The target is the DNA transformation protein from Hydrocarboniphaga.

Target sequence: MSTPESGALVARFRELLAADLGPIDTRRAYGAHGLYRAGLMIGLVQDGVLYLKADEQSRASFAEAGLEAFQYGSSPQRRVRLSYFKAPPRLLDDRDEATVWAQRACEAALRTRPANRRI

Starting minibinder sequence: SSFGYDPPGYLAELNEEDQKKGLKMLAYLLEKDEKKYYEFMRELDKLYKAGDIERRKKVIKEGIKEYEKAIQ

Predicted structure:
Amino acid sequence: MSTPESGALVARFRELLAADLGPIDTRRAYGAHGLYRAGLMIGLVQDGVLYLKADEQSRASFAEAGLEAFQYGSSPQRRVRLSYFKAPPRLLDDRDEATVWAQRACEAALRTRPANRRI
Amino acid sequence: SSFGYDPPGYLAELNEEDQKKGLKMLAYLLEKDEKKYYEFMRELDKLYKAGDIERRKKVIKEGIKEYEKAIQ
């Protein structure tokens, strides 16, 4: 469900990172607020929590920080893990750190993009 | 070597309602038949990397229909 905290977080992400990443679009996806750069989903916000796109190369950075993947499912043993991980707490309080993590998400999205997005 | 499977990428062109149904179907399949789940993931990943959006959407919608029958 969308919450006031989620909407504020989306707005802050866009405001903070547009200068470094260019325009960031938003739309509903997977019951959450999807965050898109150049047509690629780089993150999502659900219930006031920001998640960032990861891939095999970048997931170690999330694991070192103890950050969990977004999961979907009713059974604790059998949940579909998505390729989005919680962002570090209070990430958007520090523009330089937010830029590092957001660029990492963009690079993961580029490395995993479908063939029809390669030009 | 590539990262594992990417269900958000596979579901991306569906509307929000079908994206939610898709995630429910995948979670159900993983719980009930892990072998078939991974066979399905391989097929979706192949279609995703090929850019075959319409076939991927069709395969997903058929999977959702079968899931909905299974839980009736």

Every structure and every effect on binding described here comes from computation rather than experiment.

## Variant 1

Binder residues L26 and Y37 only graze target V80. True or false: L26V+Y37F would favor binding.

False; it is predicted to disfavor binding strongly, so the starting design remains the current lead. No reliable bound arrangement emerges, which such faint contacts do not explain.

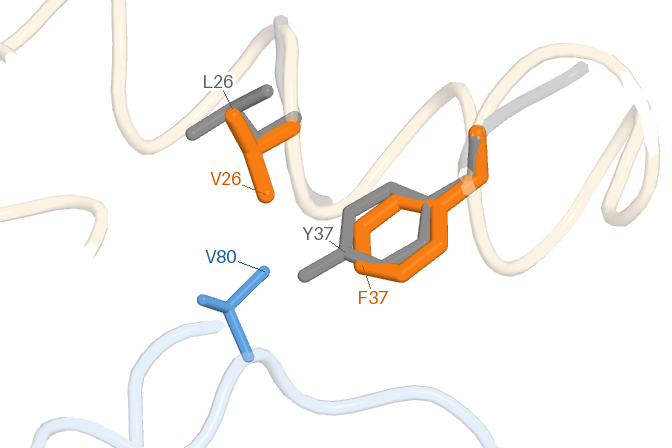
L26V+Y37F overlaid on the earlier pose near target V80, with old side chains gray, new ones orange and target residues blue. In every panel, a dashed line is a polar contact in that particular model; the text follows the consensus of the predictions, so the two can differ.

## Variant 2

In the binder's first helix, P8 rests against target Y30, L82 and Y84; in the second, A27 skims target Y72, G73, R78 and V80. Does P8V+A27V improve binding?

Yes, the prediction improves, and this becomes the current lead. V8 keeps proline's contacts, including a backbone hydrogen bond to target Y30, while V27 settles against target Y72, G73 and V80. Fuller nonpolar packing may help, though neither replacement is tested alone.

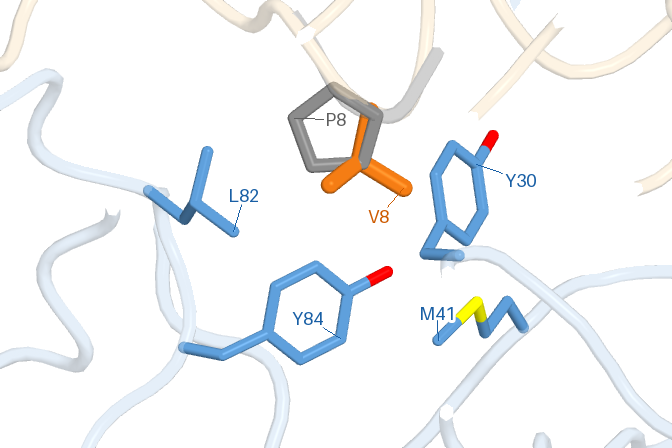
P8V beside target Y30, M41, L82 and Y84.

## Variant 3

Binder F3 lies against target D55, E56, R59, S83 and F85, while binder V27 and L30 meet the target loop spanning Y72 to V80. Does F3Y+V27L+L30Y hold the target more firmly?

No, far less firmly in the model, which cannot place the binder with confidence. All three side chains grow, so crowding is plausible.

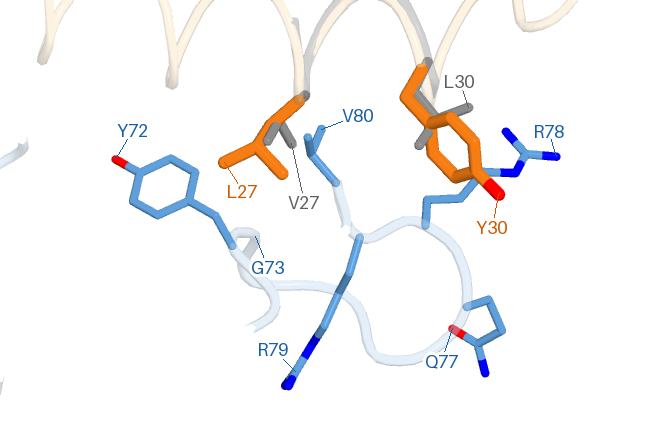
V27L+L30Y overlaid on the earlier pose near target Y72, G73, R78, R79 and V80.

## Variant 4

Binder F3 covers the target patch around D55, and binder loop residue E13 forms a salt bridge with target R117. Is F3K+E13D a weaker or stronger partner?

Weaker, by prediction. D13 preserves the salt bridge, but K3 makes no lasting contact, pointing to lost aromatic packing as the likely cost.

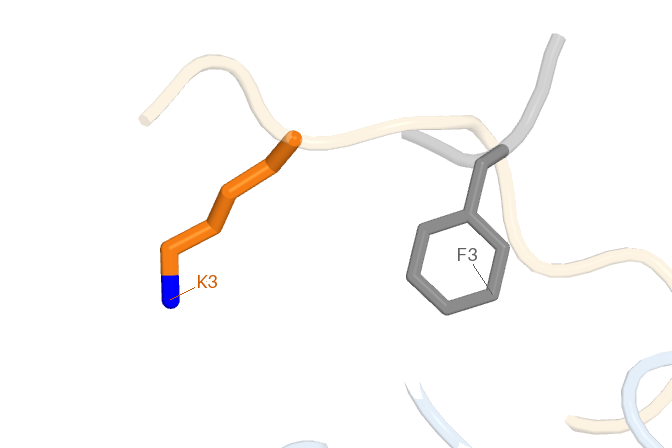
F3K, with the old binder overlaid on the new pose and no target residue near enough to draw.

## Variant 5

Binder Q19, in the second helix, leans on target Y30 and hydrogen-bonds to its backbone; binder E13 pairs with target R117. Would E13R+Q19V make a stronger or weaker binder?

Much weaker, as computed, with no dependable pose. Valine's side chain cannot supply that hydrogen bond, and arginine may repel target R117.

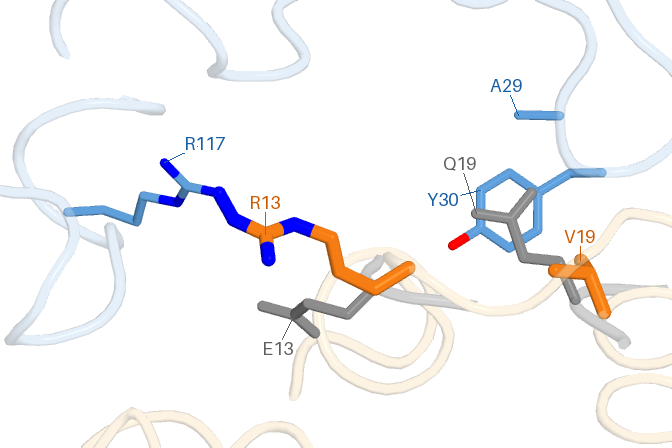
E13R+Q19V with target A29, Y30 and R117.

## Variant 6

Binder E31 touches target R78 and makes a backbone hydrogen bond to it; binder I53, in the fourth helix, meets target N116. Is binding lost with E31F+I53L?

Yes, predicted binding declines sharply. F31 still touches target R78, without the hydrogen bond, and L53 loses steady contact. Removing a negative charge beside arginine may add to the cost.

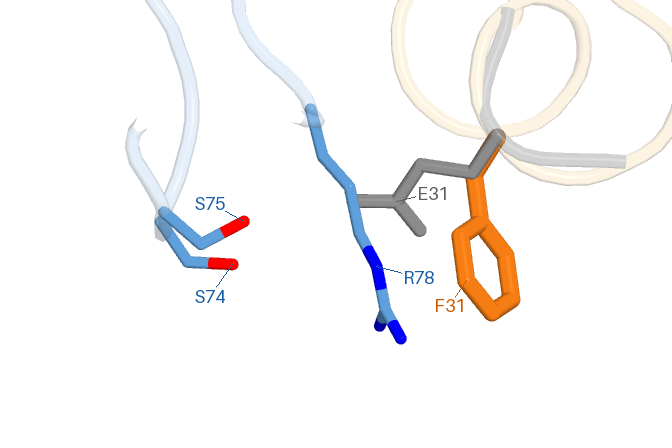
E31F near target S74, S75 and R78.

## Variant 7

Binder E16 contacts target R28 and A29, salt-bridging the former, and hydrogen-bonds to the target G31 backbone. Binder F3 and E13 engage the target's D55 patch and R117, respectively. True or false: F3Q+E13R+E16H would favor binding.

False; it is expected to disfavor binding. Q3 disengages, R13 only brushes target R117, and binder I53 leaves target N116. H16 loses the salt bridge but keeps the hydrogen bond and adds packing against target G31, so the damage may lie mostly elsewhere.

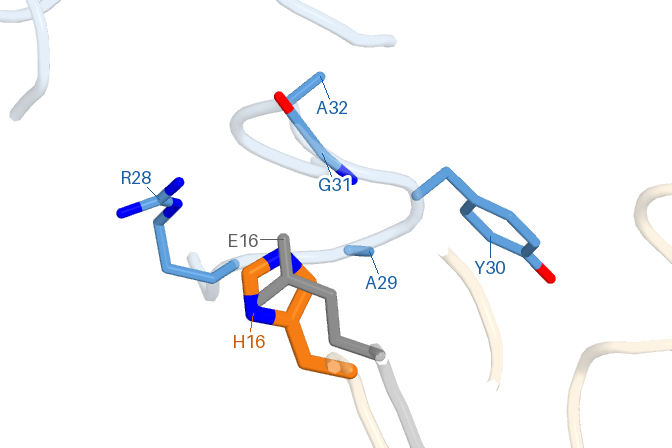
E16H with target R28, A29, Y30 and G31.

## Variant 8

Binder Q19 holds target Y30. In the binder's third helix, Y48 rests on target P114 and hydrogen-bonds to the target T112 backbone. Is Q19D+Y48N an improvement?

No, a large predicted regression. D19 retains its contacts, but N48 loses the hydrogen bond, and binder E16 and K20 lose contacts around target A29 and G31. The shorter side chains may support the interface less well.

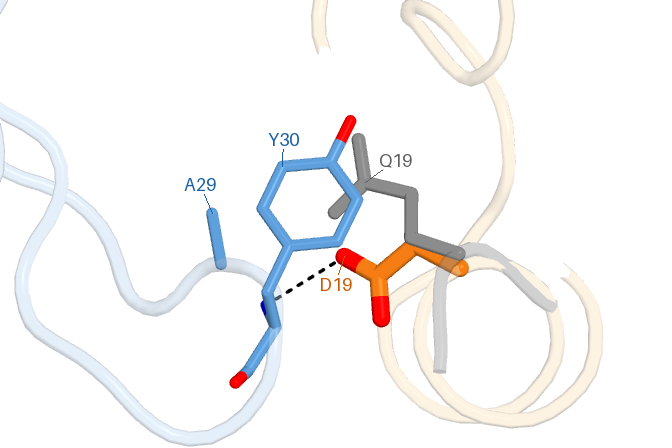
Q19D beside target A29 and Y30.

## Variant 9

Binder Q19 bonds to the target Y30 backbone, whereas binder K49 scarcely reaches target A115. Does Q19F+K49L bind more firmly than the current lead?

No, far less firmly by prediction, and no convincing complex forms. Phenylalanine adds bulk and removes hydrogen bonding, making it the likelier cause.

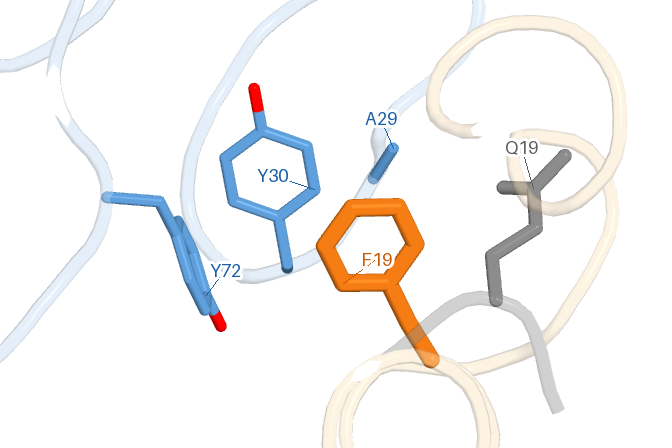
Q19F near target A29, Y30 and Y72.

## Variant 10

Binder A12 hydrogen-bonds through its backbone to target Y30, and binder Y48 engages target T112 and P114. Is A12E+Y48L a weaker or stronger partner?

Weaker, the model suggests. E12 keeps the backbone bond, and L48 still meets target P114 but no longer bonds to target T112. That loss or the added charge could be responsible.

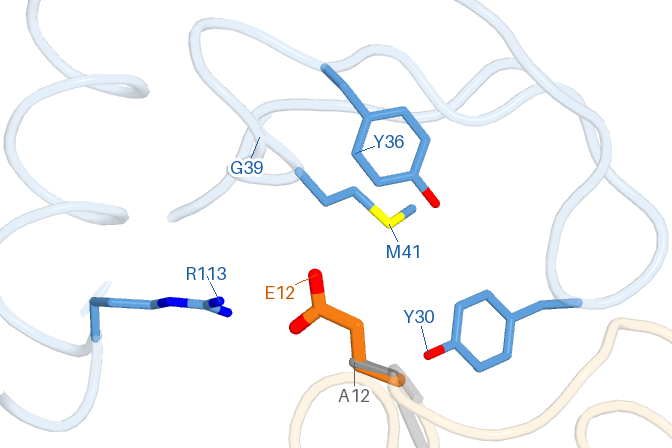
A12E among target Y30, Y36, M41 and R113.

## Variant 11

Binder L11 presses against target Y30, while binder Y48 reaches target T112 and P114. Would you call L11E+Y48F a stronger or weaker binder?

Far weaker in the prediction, with its placement uncertain. A charge probably suits the aromatic ring of target Y30 poorly, and F48 lacks tyrosine's hydrogen-bonding hydroxyl.

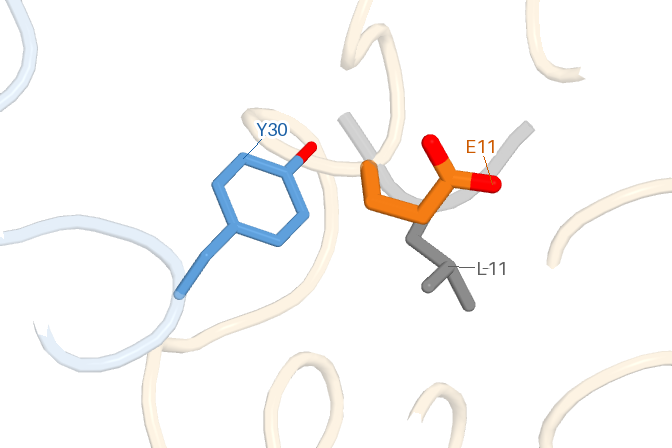
L11E overlaid on the earlier pose beside target Y30.

## Variant 12

Binder D6 forms a salt bridge with target K53 and a hydrogen bond with target S83. Binder A12 bonds to target Y30, and binder V27 fits against target Y72, G73 and V80. Is binding lost with D6S+A12L+V27W?

Yes, computed binding falls steeply, leaving no trustworthy pose. Serine forfeits the charge pair and tryptophan may crowd the target loop, but the effects cannot be separated.

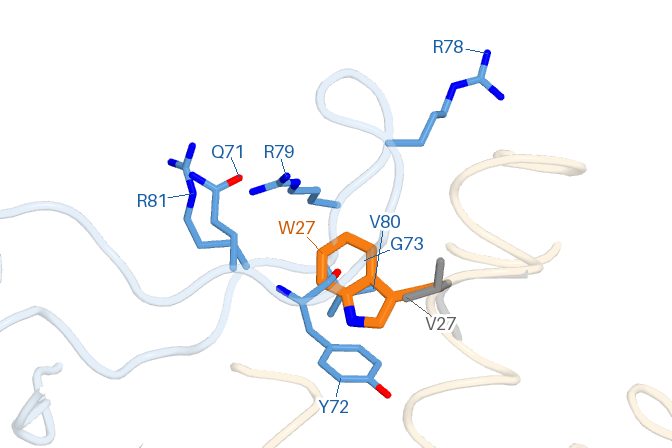
V27W overlaid on the earlier pose near target Y72, G73, R78 and V80.

## Variant 13

Binder V8 nestles among target Y30, L82 and Y84, and binder E31 contacts target R78. True or false: V8T+E31S would favor binding.

False; it is predicted to disfavor binding greatly. The binder shifts, T8 loses target L82, and S31 loses the backbone hydrogen bond to target R78. Threonine resembles valine in shape, but its hydroxyl may be unwelcome in this hydrophobic spot.

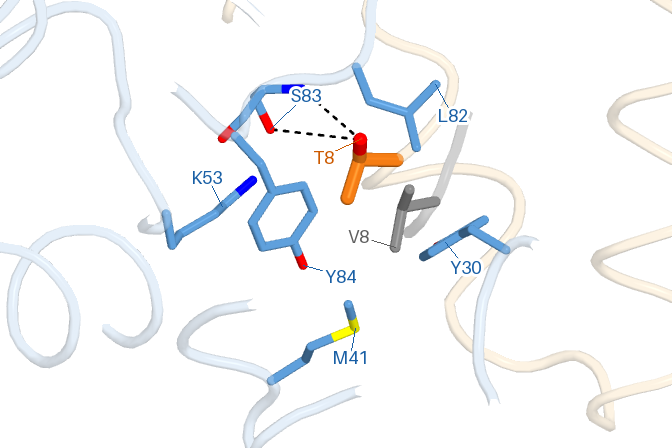
V8T among target Y30, L82 and Y84.

## Variant 14

Binder K20 lies along target Y30 and G31, and binder K49 grazes target A115. Does K20E+K49Y improve binding?

No; modelled binding is about the same, and the current lead stays. E20 hydrogen-bonds to target Y72 and the target Y30 and G31 backbone, while Y49 remains peripheral. Losses elsewhere, including binder E16's salt bridge to target R28, may offset these gains.

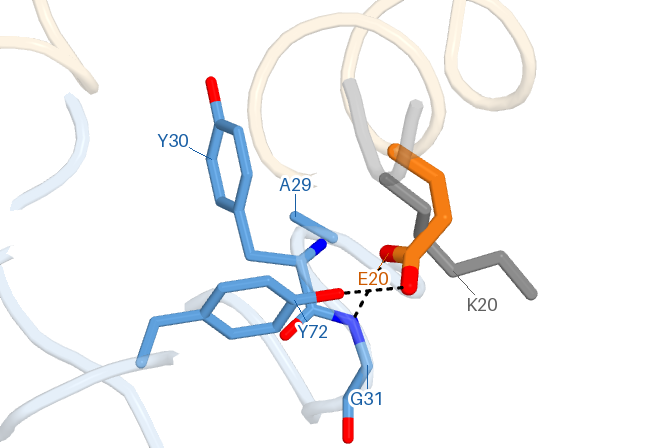
K20E with target A29, Y30, G31 and Y72.

## Variant 15

Binder G9, in the first helix, has no lasting target contact. Binder E16 meets target R28, A29 and G31, and binder V27 meets target Y72, G73 and V80. Does G9P+E16H+V27A hold the target more firmly?

Yes, far more firmly by prediction, and it becomes the current lead. H16 lies along target R28 through G31, keeping the hydrogen bond, while A27 retains only target Y72. P9 makes no steady contact but may stiffen the helix start, near where binder D6 gains contacts with target L82 and S83. No replacement earns sole credit; E16H also appears in the weaker variant 7.

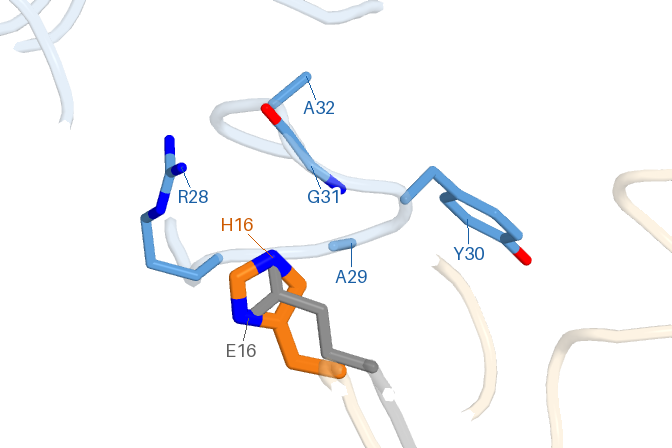
E16H alongside target R28, A29, Y30 and G31.

## Variant 16

Binder S2 hydrogen-bonds to target E56 and R59, binder H16 spans target R28 through G31, and binder E31 now touches target S75. Is S2Y+H16E+E31K a weaker or stronger partner?

Much weaker, the computation indicates. Y2 merely brushes target R81, and K31 disengages. E16 regains the salt bridge to target R28 but no longer packs against target Y30 and G31. Together, the losses seem to outweigh the restored charge pair.

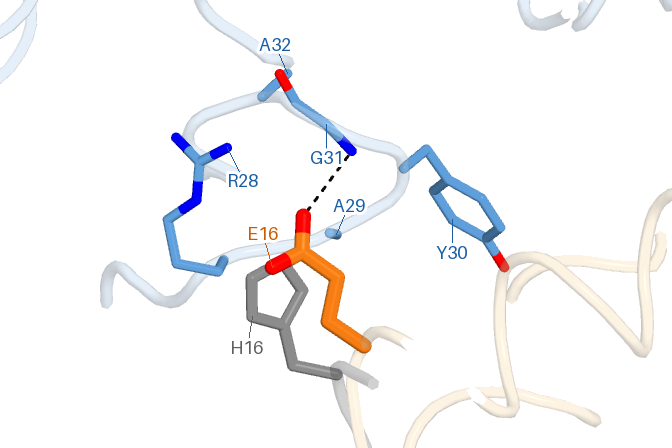
H16E with target R28, A29, Y30 and G31.

## Variant 17

Binder V8 sits among target Y30, L82 and Y84, binder K24 touches target Y72, and binder E34 salt-bridges target R78. Would V8I+K24I+E34L make a stronger or weaker binder?

Far weaker, as modelled. All three keep their neighbors, but L34 cannot form the salt bridge, and binder H16 loses target Y30, perhaps because the larger I8 disturbs the fit.

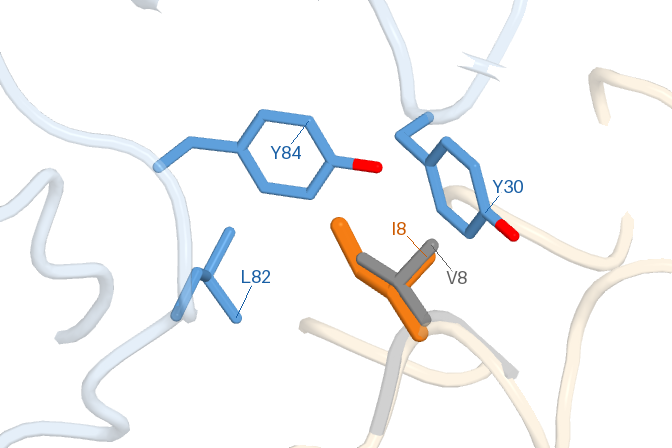
V8I among target Y30, L82 and Y84.

## What the target wants

The best design is variant 15, predicted to bind far better than the start. It carries P8V+G9P+E16H, with position 27 back to alanine.

Final sequence: SSFGYDPVPYLAELNHEDQKKGLKMLAYLLEKDEKKYYEFMRELDKLYKAGDIERRKKVIKEGIKEYEKAIQ

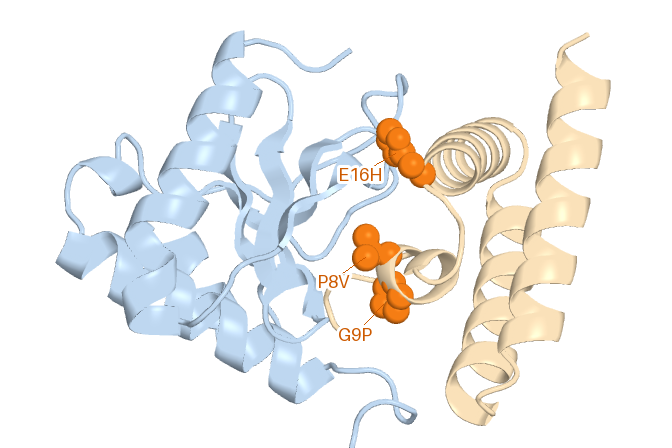
The final complex, with the target pale blue, the binder pale orange and side chains differing from the start as orange spheres.

The predictions favor surrounding target Y30 with nonpolar binder residues V8, L11 and L23, plus H16 and Q19 to hydrogen-bond to the nearby target backbone. Binder P9 may brace this arrangement. They also favor an aromatic F3 against the target's D55 patch, acidic D6 and E34 opposite target K53 and R78, a small polar S2 near target R59, and a small side chain at binder position 27 beside target Y72.

Because replacements always come in groups, the cautions are inferences. The predictions argue against polarity at binder positions 8 and 11, extra bulk at 8 and 27, and replacing binder F3, Q19, E31 or Y48.